Side-chain replacements in an antibody Fv directed at a UBX domain-containing protein

A loop phenylalanine, ringed by side chains from both antibody domains, was the landmark of the site on this target, a UBX domain-containing protein from Bilateria. Every structure described here was predicted by computer, and every outcome came from evaluating the modelled interface, with nothing measured.

The target sequence, possibly a single domain of the protein, was: MPGIFSFGLIYISDPQTSLMIRFPDGNKQQLAVSRKSKLMALVLYVAENGFSNERYELVTNFPRRKLSYMDFELTLEDVGLYPQESVFVQAR

The starting Fv was: VH: QVQLQQSGPELVRPGVSVKISCKGSGYTFTDDNMHWVKQSHAESLEWIGVINPDNGRTNYNQKFKDKATMTVDISSSTAYLELARLTSEDSAIYYCARLVIFEGEKDYWGQGTLVTVSS VL: DIVMTQTPKFLLVSAGDKVTITCKASQSVYKSLTWYQQKPGQSPKLLIYYVSHREAGVPDRFTGSGYGTDFTFTISTVQAEDLAVYFCQQHFRFPETFGGGTKVEIK

The predicted pose of the binder on its target:
């Protein structure tokens, strides 16, 4: 079964990052994903949870930054979301 | 009113350590990072580091890693900067600050603490 | 470390002149950049955050622009009270470095 093997190899062989996604409604989700994942993937994940990029933005606190104005082709590692970090979802 | 009140001027001899305080008021102390900044003269601001009062997480400019120690006391809403083994190169004004990055925030700087190291 | 190269270091201008100050970052800081004003004997004061957003109470003669590595701060019509040192600071990566400062003096 080739299936998602080529995808799973990336996740298995790549260092992971642990993200705590904090939503405006108070819900939290912890993700363990490849640090080589694109920032776009995180933006899309948050949108699938009901928080579209048109109305919401992603921020961090240490350092304090808005991720949603960066190049979405950057990896999570490129934007400093490694080895673990909190990402906050807030209304624009 | 948010205020950052720093301890008074220090005149010290070389080799001594000093501990500068920065008391925050008018906000929830654990809600924001506290930055420390050194000013050796009018055209020189150097970022020393940052501390998150809620969890104690720190990041130091490598230049100051062996010189400066940042701590907080949540119960008194006070941040501290300790400077070790002072030399004349440590003579400067030291600021604590809450920095603005996003709209709706306002920066607050302490009044500065003058440290003078005399031989 | 991200080096912030600020130019010019010094400006002597007349009231009414346009002032332009540049910060160049050694690598992209995207939009994570602020501008401060420090008048003699005072603490630094935020003028512009997030490249181009004026802090409340800051006159509209102060503007900022840029993205990535190249940032510009402008005073469209300088006034006597604008005598100060101006600094940029990046907030993209630790250490959150400052530019070297620009002293603005009025004739």
């Amino acid at each position: 079964m080739p299936g998602i093997f080529s995808f799973g190899l990336i996740y298995i062989s790549d260092p992971q990052t642990s993200l705590m996604i904090r939503f405006p409604d108070g819900n939290k989700q912890q993700l363990a994903v490849s640090r080589k994942s694109k920032l776009m993937a995180l933006v899309l994940y948050v949108a699938e949870n009901g928080f579209s990029n048109e109305r919401y933005e992603l921020v961090t606190n240490f350092p304090r930054r808005k991720l949603s104005y960066m190049d979405f082709e950057l990896t999570l590692e490129d934007v400093g979301l490694y080895p673990q970090e909190s990402v906050f979802v807030q209304a624009r | 009113q948010v205020q950052l009140q720093q301890s008074g001027p220090e005149l010290v001899r070389p080799g001594v350590s000093v501990k500068i305080s920065c008391k925050g008021s008018g906000y929830t102390f654990t809600d924001d990072n506290m930055h420390w900044v050194k000013q050796s003269h009018a055209e020189s601001l150097e970022w020393i580091g940052v501390i998150n009062p809620d969890n104690g997480r720190t990041n130091y400019n490598q230049k100051f890693k062996d010189k400066a120690t940042m701590t907080v006391d949540i119960s008194s809403s006070t941040a501290y900067l300790e400077l070790a083994r002072l030399t004349s190169e440590d003579s400067a004004i030291y600021y604590c600050a809450r920095l603005v990055i996003f709209e709706g925030e306002k920066d607050y700087w302490g009044q500065g603490t003058l440290v003078t190291v005399s031989s | 470390d991200i080096v912030m190269t600020q130019t010019p270091k010094f400006l002597l201008v007349s009231a009414g002149d346009k002032v332009t100050i540049t910060c160049k970052a050694s690598q992209s800081v995207y939009k994570s950049l602020t501008w401060y004003q420090q008048k003699p004997g005072q603490s630094p004061k935020l003028l512009i955050y997030y490249v181009s957003h004026r802090e409340a109470g800051v006159p509209d003669r102060f503007t900022g622009s840029g993205y990535g590595t190249d940032f510009t701060f402008t005073i469209s019509t300088v006034q006597a009270e604008d005598l100060a040192v101006y600094f940029c600071q990046q907030h993209f990566r630790f250490p959150e470095t400052f530019g070297g400062g620009t002293k603005v003096e009025i004739k």

Numbering runs sequentially along each chain, and antibody residues are marked VH or VL. In the starting model, that phenylalanine, target Phe62, lay against CDR-H2 and CDR-L3. CDR-H3 covered the strand carrying target Arg64, Arg65 and Lys66, while CDR-L1 reached target Tyr69 and Met70. Each mutant was made from the running best and compared with it.

The replacement VL p.Phe92Leu altered a CDR-L3 residue that rested against target Arg65 and Met70 and hydrogen-bonded to that arginine through its backbone. Scoring suggested better binding, and the mutant became the running best. Leucine kept the hydrogen bond and the methionine contact but gave up packing against the arginine. Elsewhere, VL Tyr30 left target Leu74, and VL Arg93 came near the like-charged target Arg65. An aliphatic side chain may suffice beside methionine, although these contacts did not explain the gain.

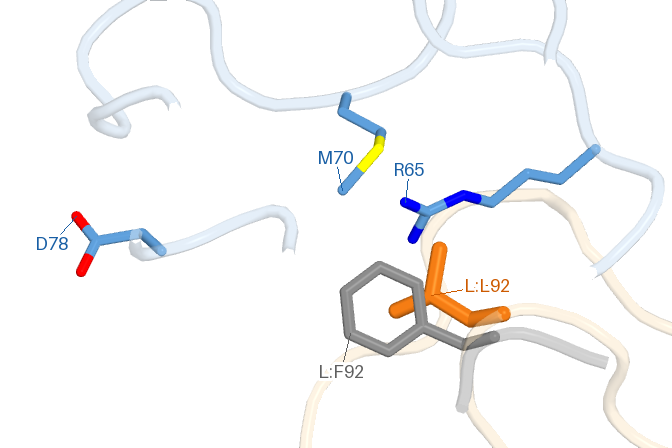
VL p.Phe92Leu is shown with the old side chain gray, the new one orange, and target Arg65, Met70 and Asp78 blue. Throughout, dashed lines are the polar contacts of just the one model drawn; the text follows the consensus of the predictions, so the two can differ.

In CDR-L1, VL p.Ser32Gly removed a side chain that only grazed target Arg65. The short version was that binding was likely much worse. No reliable placement of the Fv emerged. Glycine allows a backbone more freedom, so it may have unsettled a loop that positioned other contact residues.

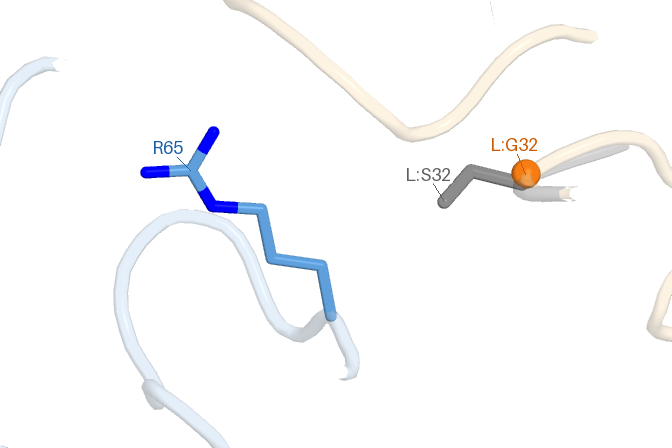
VL p.Ser32Gly is laid onto the earlier design's pose, beside target Arg65.

VL p.Phe94Leu changed the CDR-L3 ring that lay against target Phe62 and Pro63. According to the prediction, this mutant bound far worse than the running best. Its position on the target was uncertain. Aromatic rings pack well against both phenylalanine and proline, and the branched leucine probably could not supply the same flat surface.

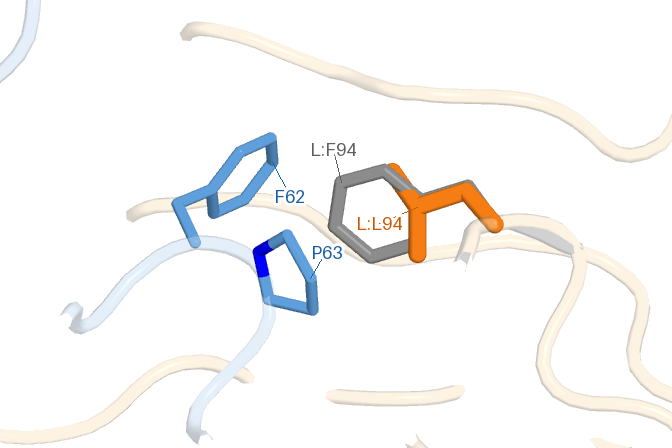
VL p.Phe94Leu is superimposed on the earlier design's pose, with target Phe62 and Pro63.

In CDR-H3, VH p.Glu105Pro replaced a glutamate that formed a salt bridge with target Arg64. For this mutant, the predicted affinity declined sharply. The calculation gave no trustworthy complex. Proline both removes the charge and restricts the backbone, and either effect could have been responsible.

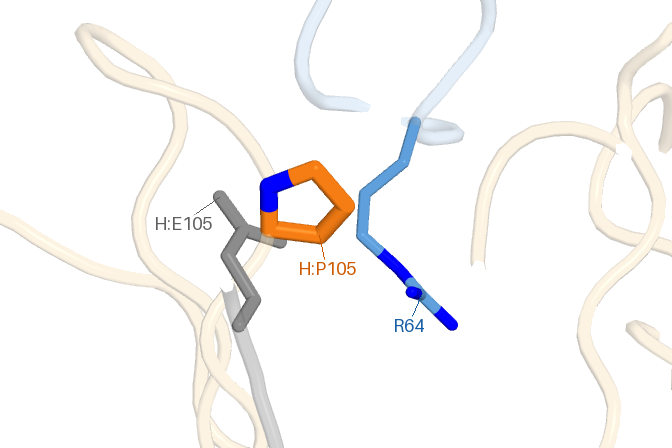
VH p.Glu105Pro is shown with target Arg64.

VH p.Asn59Trp put a large ring in place of a CDR-H2 asparagine that touched target Phe62. With tryptophan present, the hold on the target was expected to loosen. The new residue still met target Phe62, and VH Ile101 gained contact with target Arg64, so the contacts offered no clear cause. The extra bulk may have fitted poorly around an already surrounded ring.

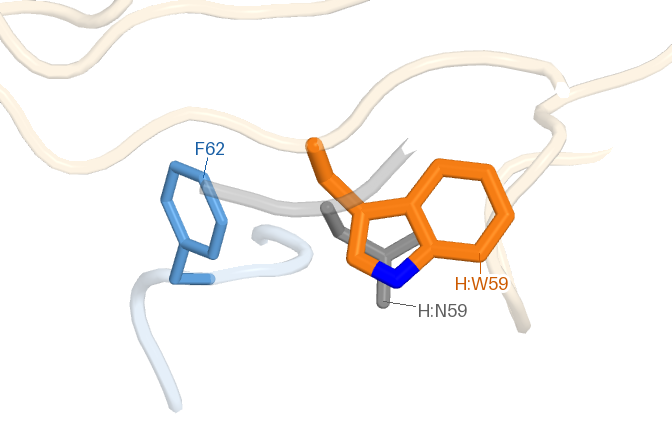
VH p.Asn59Trp is shown with target Phe62.

VL p.Phe94Tyr added a hydroxyl to the ring resting on target Phe62 and Pro63. Scoring suggested much poorer binding. The Fv could not be placed with confidence. Because tyrosine retains the ring, aromatic character alone seemed insufficient, and the hydroxyl may have lacked either room or a hydrogen-bonding partner.

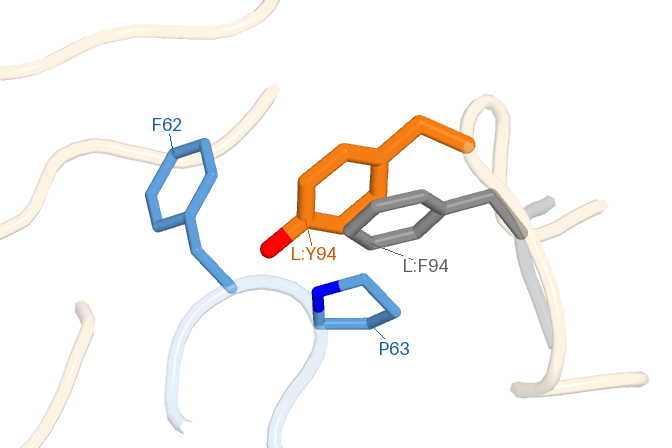
VL p.Phe94Tyr appears beside target Phe62 and Pro63.

VH p.Glu105Asn exchanged the acidic partner of target Arg64 for a shorter, neutral amide. In short, much worse binding was likely. Asparagine made no consistent contact with the target. VL Leu92 traded its backbone hydrogen bond to target Arg65 for packing, VH Phe102 lost contact with that arginine, and VL Tyr50 left target Tyr69. Since asparagine and proline both fared badly, loss of the salt bridge was the simplest shared explanation.

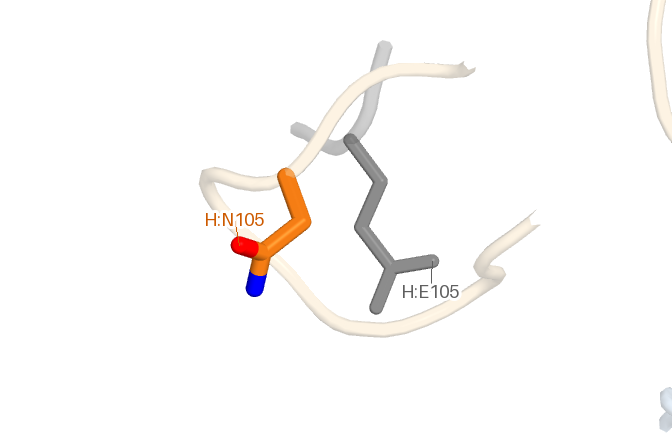
VH p.Glu105Asn is shown with the old binder laid onto the new pose and no target residue near enough to draw.

VL p.Phe94His substituted a smaller, polar ring for the phenylalanine adjoining target Phe62 and Pro63. The prediction had this mutant binding far worse than the running best. It yielded no dependable arrangement of the complex. Taken with leucine and tyrosine, histidine suggested that this position needed a ring that was both nonpolar and close to phenylalanine in size.

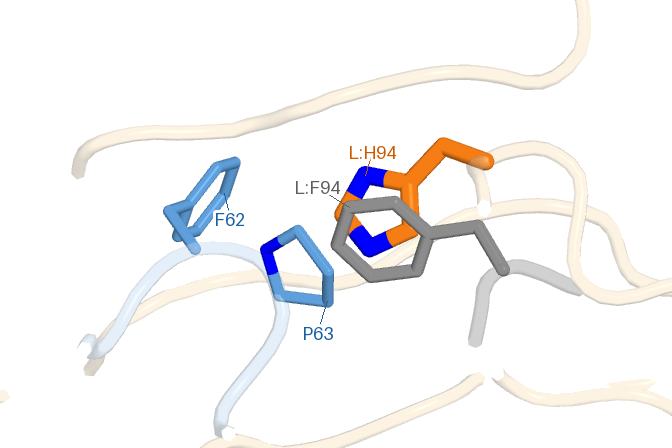
VL p.Phe94His is drawn with target Phe62 and Pro63.

VH p.Asn52Lys lengthened, and gave a positive charge to, another CDR-H2 residue touching target Phe62. The computed affinity of this mutant declined. Lysine still touched that ring, but VH Asn33 no longer did. VH Phe102 exchanged target Arg64 and Arg65 for target Phe88, while VH Leu99 and Ile101 picked up target Arg64. Added positive charge may have been unwelcome near so basic a strand, though the mixed changes singled out no cause.

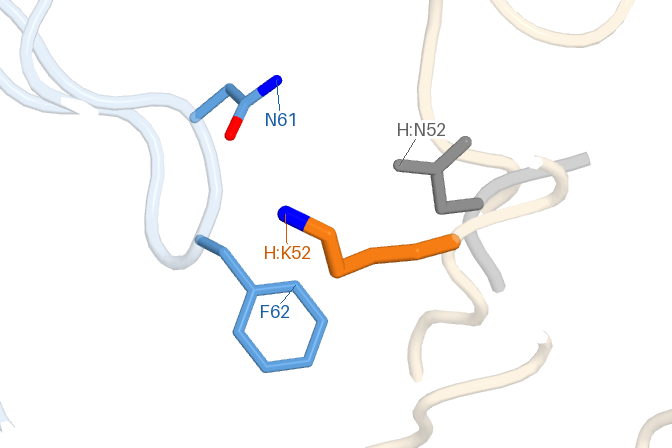
VH p.Asn52Lys is shown with target Asn61 and Phe62.

VH p.Glu103Asp shortened an acidic CDR-H3 side chain by one methylene. The glutamate had paired with target Lys66 in the starting model but had no stable target contact in the running best. Provided aspartate was present, the hold on the target was predicted to tighten greatly, and this mutant became the running best, retaining VL p.Phe92Leu.

Aspartate formed a salt bridge with target Lys66, packed against target Gln90 and made a backbone hydrogen bond to it, despite lying near the like-charged target Glu57. VH Leu99 and Ile101 gained contact with target Arg64, and the isoleucine also reached target Asn61. VH Asn33 and Asn52 lost their packing against target Phe62, as did VH Phe102 against target Arg64. The shorter side chain probably let the charges pair with the loop seated closer to the target, outweighing those losses.

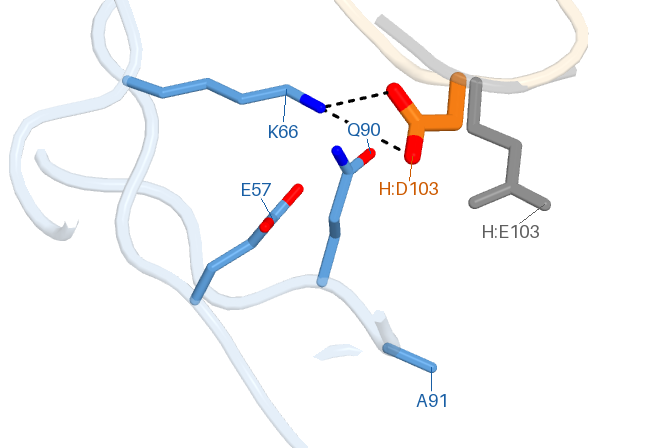
VH p.Glu103Asp is shown with the old binder laid onto the new pose, among target Glu57, Lys66, Gln90 and Ala91.

VH p.Asp103Tyr placed a neutral aromatic residue where the aspartate engaged target Lys66 and Gln90. Scoring pointed to much poorer binding. No convincing binding geometry was found. Tyrosine cannot form the salt bridge, and its size probably compounded the loss at a position where even glutamate had done less well.

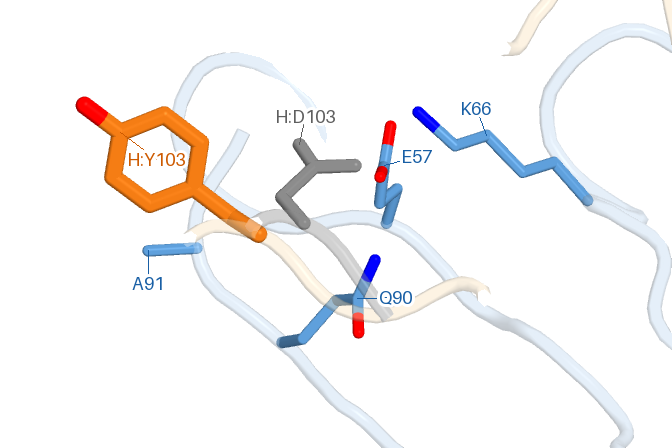
VH p.Asp103Tyr appears with target Glu57, Lys66, Gln90 and Ala91.

VH p.Ile101Ser put a small polar residue in place of the CDR-H3 isoleucine lying against target Asn61 and Arg64. The short verdict was likely much weaker binding. The model could not settle the Fv on the target. An arginine offers a hydrocarbon stem as well as a charged tip, and serine was probably too small and polar to cover it as isoleucine could.

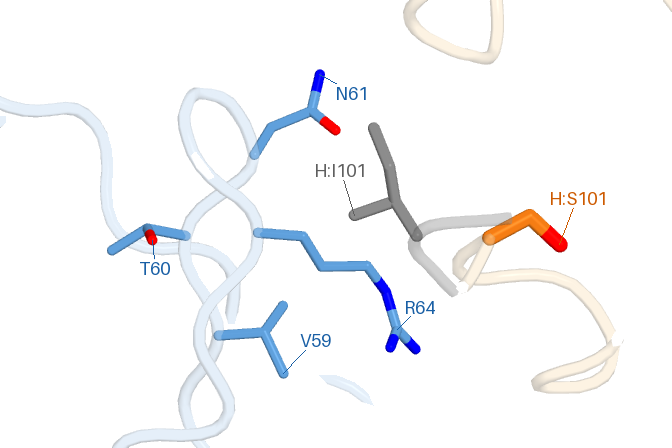
VH p.Ile101Ser is shown with target Val59, Thr60, Asn61 and Arg64.

VL p.Lys31Met removed the charge, but kept much of the length, of a CDR-L1 lysine resting on target Tyr69. According to the prediction, the mutant bound far worse than the running best. Methionine preserved the tyrosine contact. Farther away, VH Leu99 left target Arg64, VH Phe102 left target Phe88 and VH Asp103 was no longer near target Glu57, while VH Asn33 and Asn52 regained target Phe62. The local packing did not explain the decline, but the charge may have helped orient the Fv as a whole.

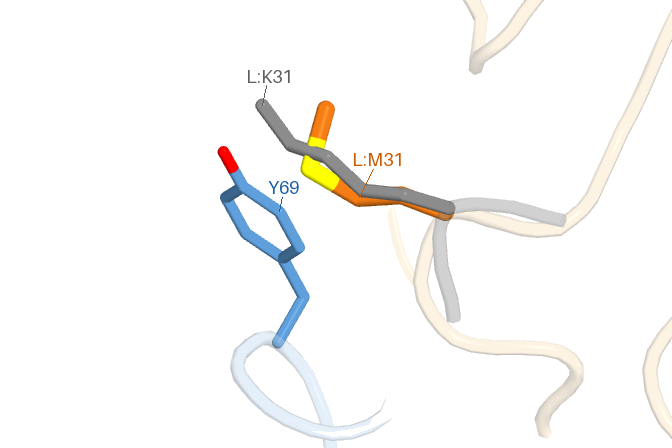
VL p.Lys31Met is drawn beside target Tyr69.

In CDR-L2, VL p.Tyr50Ile replaced a ring that lay along target Arg65 and Lys66. For this mutant, the modelled affinity fell steeply. The orientation of the Fv was left unresolved. Tyrosine presents a broad face to long basic side chains, which the shorter, branched isoleucine probably could not match.

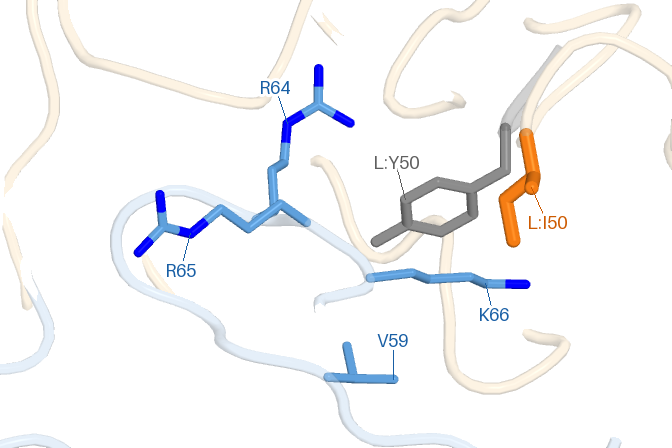
VL p.Tyr50Ile is laid onto the earlier design's pose, with target Val59, Arg64, Arg65 and Lys66.

VH p.Val100Glu introduced an acid at a CDR-H3 position whose backbone hydrogen-bonded to target Arg64. With glutamate there, the grip on the target was expected to loosen greatly. The Fv shifted, and glutamate merely packed against the arginine, without the hydrogen bond or a salt bridge. VH Arg57 lost its salt bridge to target Glu85, VH Leu99 left target Arg64, and VH Ile101 left target Asn61. New packing against target Phe62 and Asp78 apparently did not compensate. An opposite charge seemed of little use without the geometry to pair it.

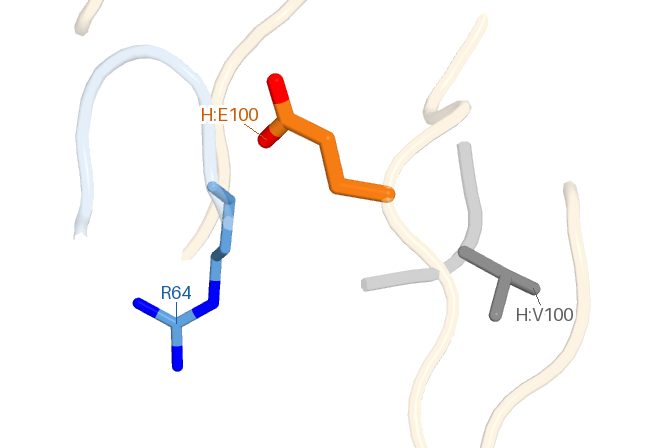
VH p.Val100Glu is shown near target Arg64, with the old binder laid onto the new pose.

VL p.Lys31His set an imidazole ring in place of the lysine against target Tyr69. Scoring suggested poorer binding. Histidine kept that contact and no others changed, so the contacts gave no explanation. Being polar but mostly uncharged, it may have preserved more of lysine's contribution than methionine did.

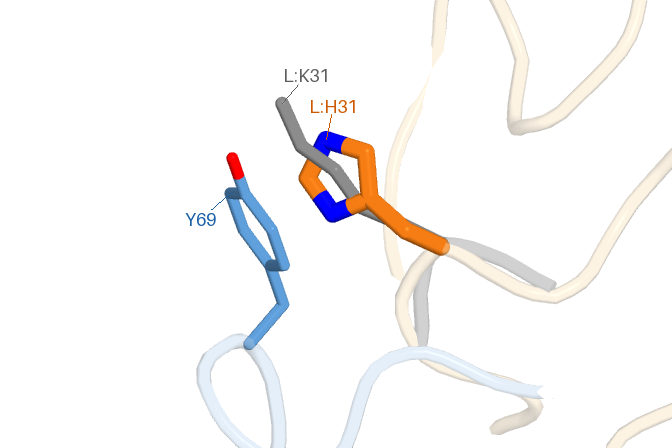
VL p.Lys31His appears beside target Tyr69.

The best design overall carried VL p.Phe92Leu/VH p.Glu103Asp. It was predicted to bind far better than the starting Fv, and its interface was modelled with confidence.

Its sequence was: VH: QVQLQQSGPELVRPGVSVKISCKGSGYTFTDDNMHWVKQSHAESLEWIGVINPDNGRTNYNQKFKDKATMTVDISSSTAYLELARLTSEDSAIYYCARLVIFDGEKDYWGQGTLVTVSS VL: DIVMTQTPKFLLVSAGDKVTITCKASQSVYKSLTWYQQKPGQSPKLLIYYVSHREAGVPDRFTGSGYGTDFTFTISTVQAEDLAVYFCQQHLRFPETFGGGTKVEIK

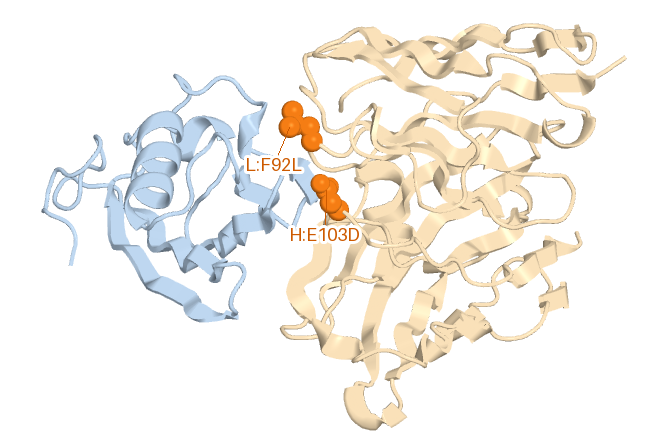
The whole final complex is shown with the target pale blue, the binder pale orange, and the side chains of VL p.Phe92Leu/VH p.Glu103Asp as orange spheres.

The predictions favored a binder that met the target's basic strand with well-placed acids and close packing. In the final model, target Arg64 lay against VH Leu99 and Ile101, formed a salt bridge with VL Glu96, and hydrogen-bonded with VH Val100 and VL Tyr36, Gln89 and His91. Target Lys66 was best served by a short acid at VH 103 and a tyrosine at VL 50. Glutamate was preferred at VH 105 when tested, although its salt bridge was absent from the final model. On either side of the strand, the preferences were phenylalanine at VL 94 against target Phe62 and Pro63, leucine at VL 92 against target Met70, and lysine at VL 31 against target Tyr69.

The predictions disfavored a long basic residue at VH 52, a bulky ring at VH 59 or VH 103, an acid at VH 100, a small polar residue at VH 101 and glycine at VL 32. At VL 94, they argued against even close relatives of phenylalanine.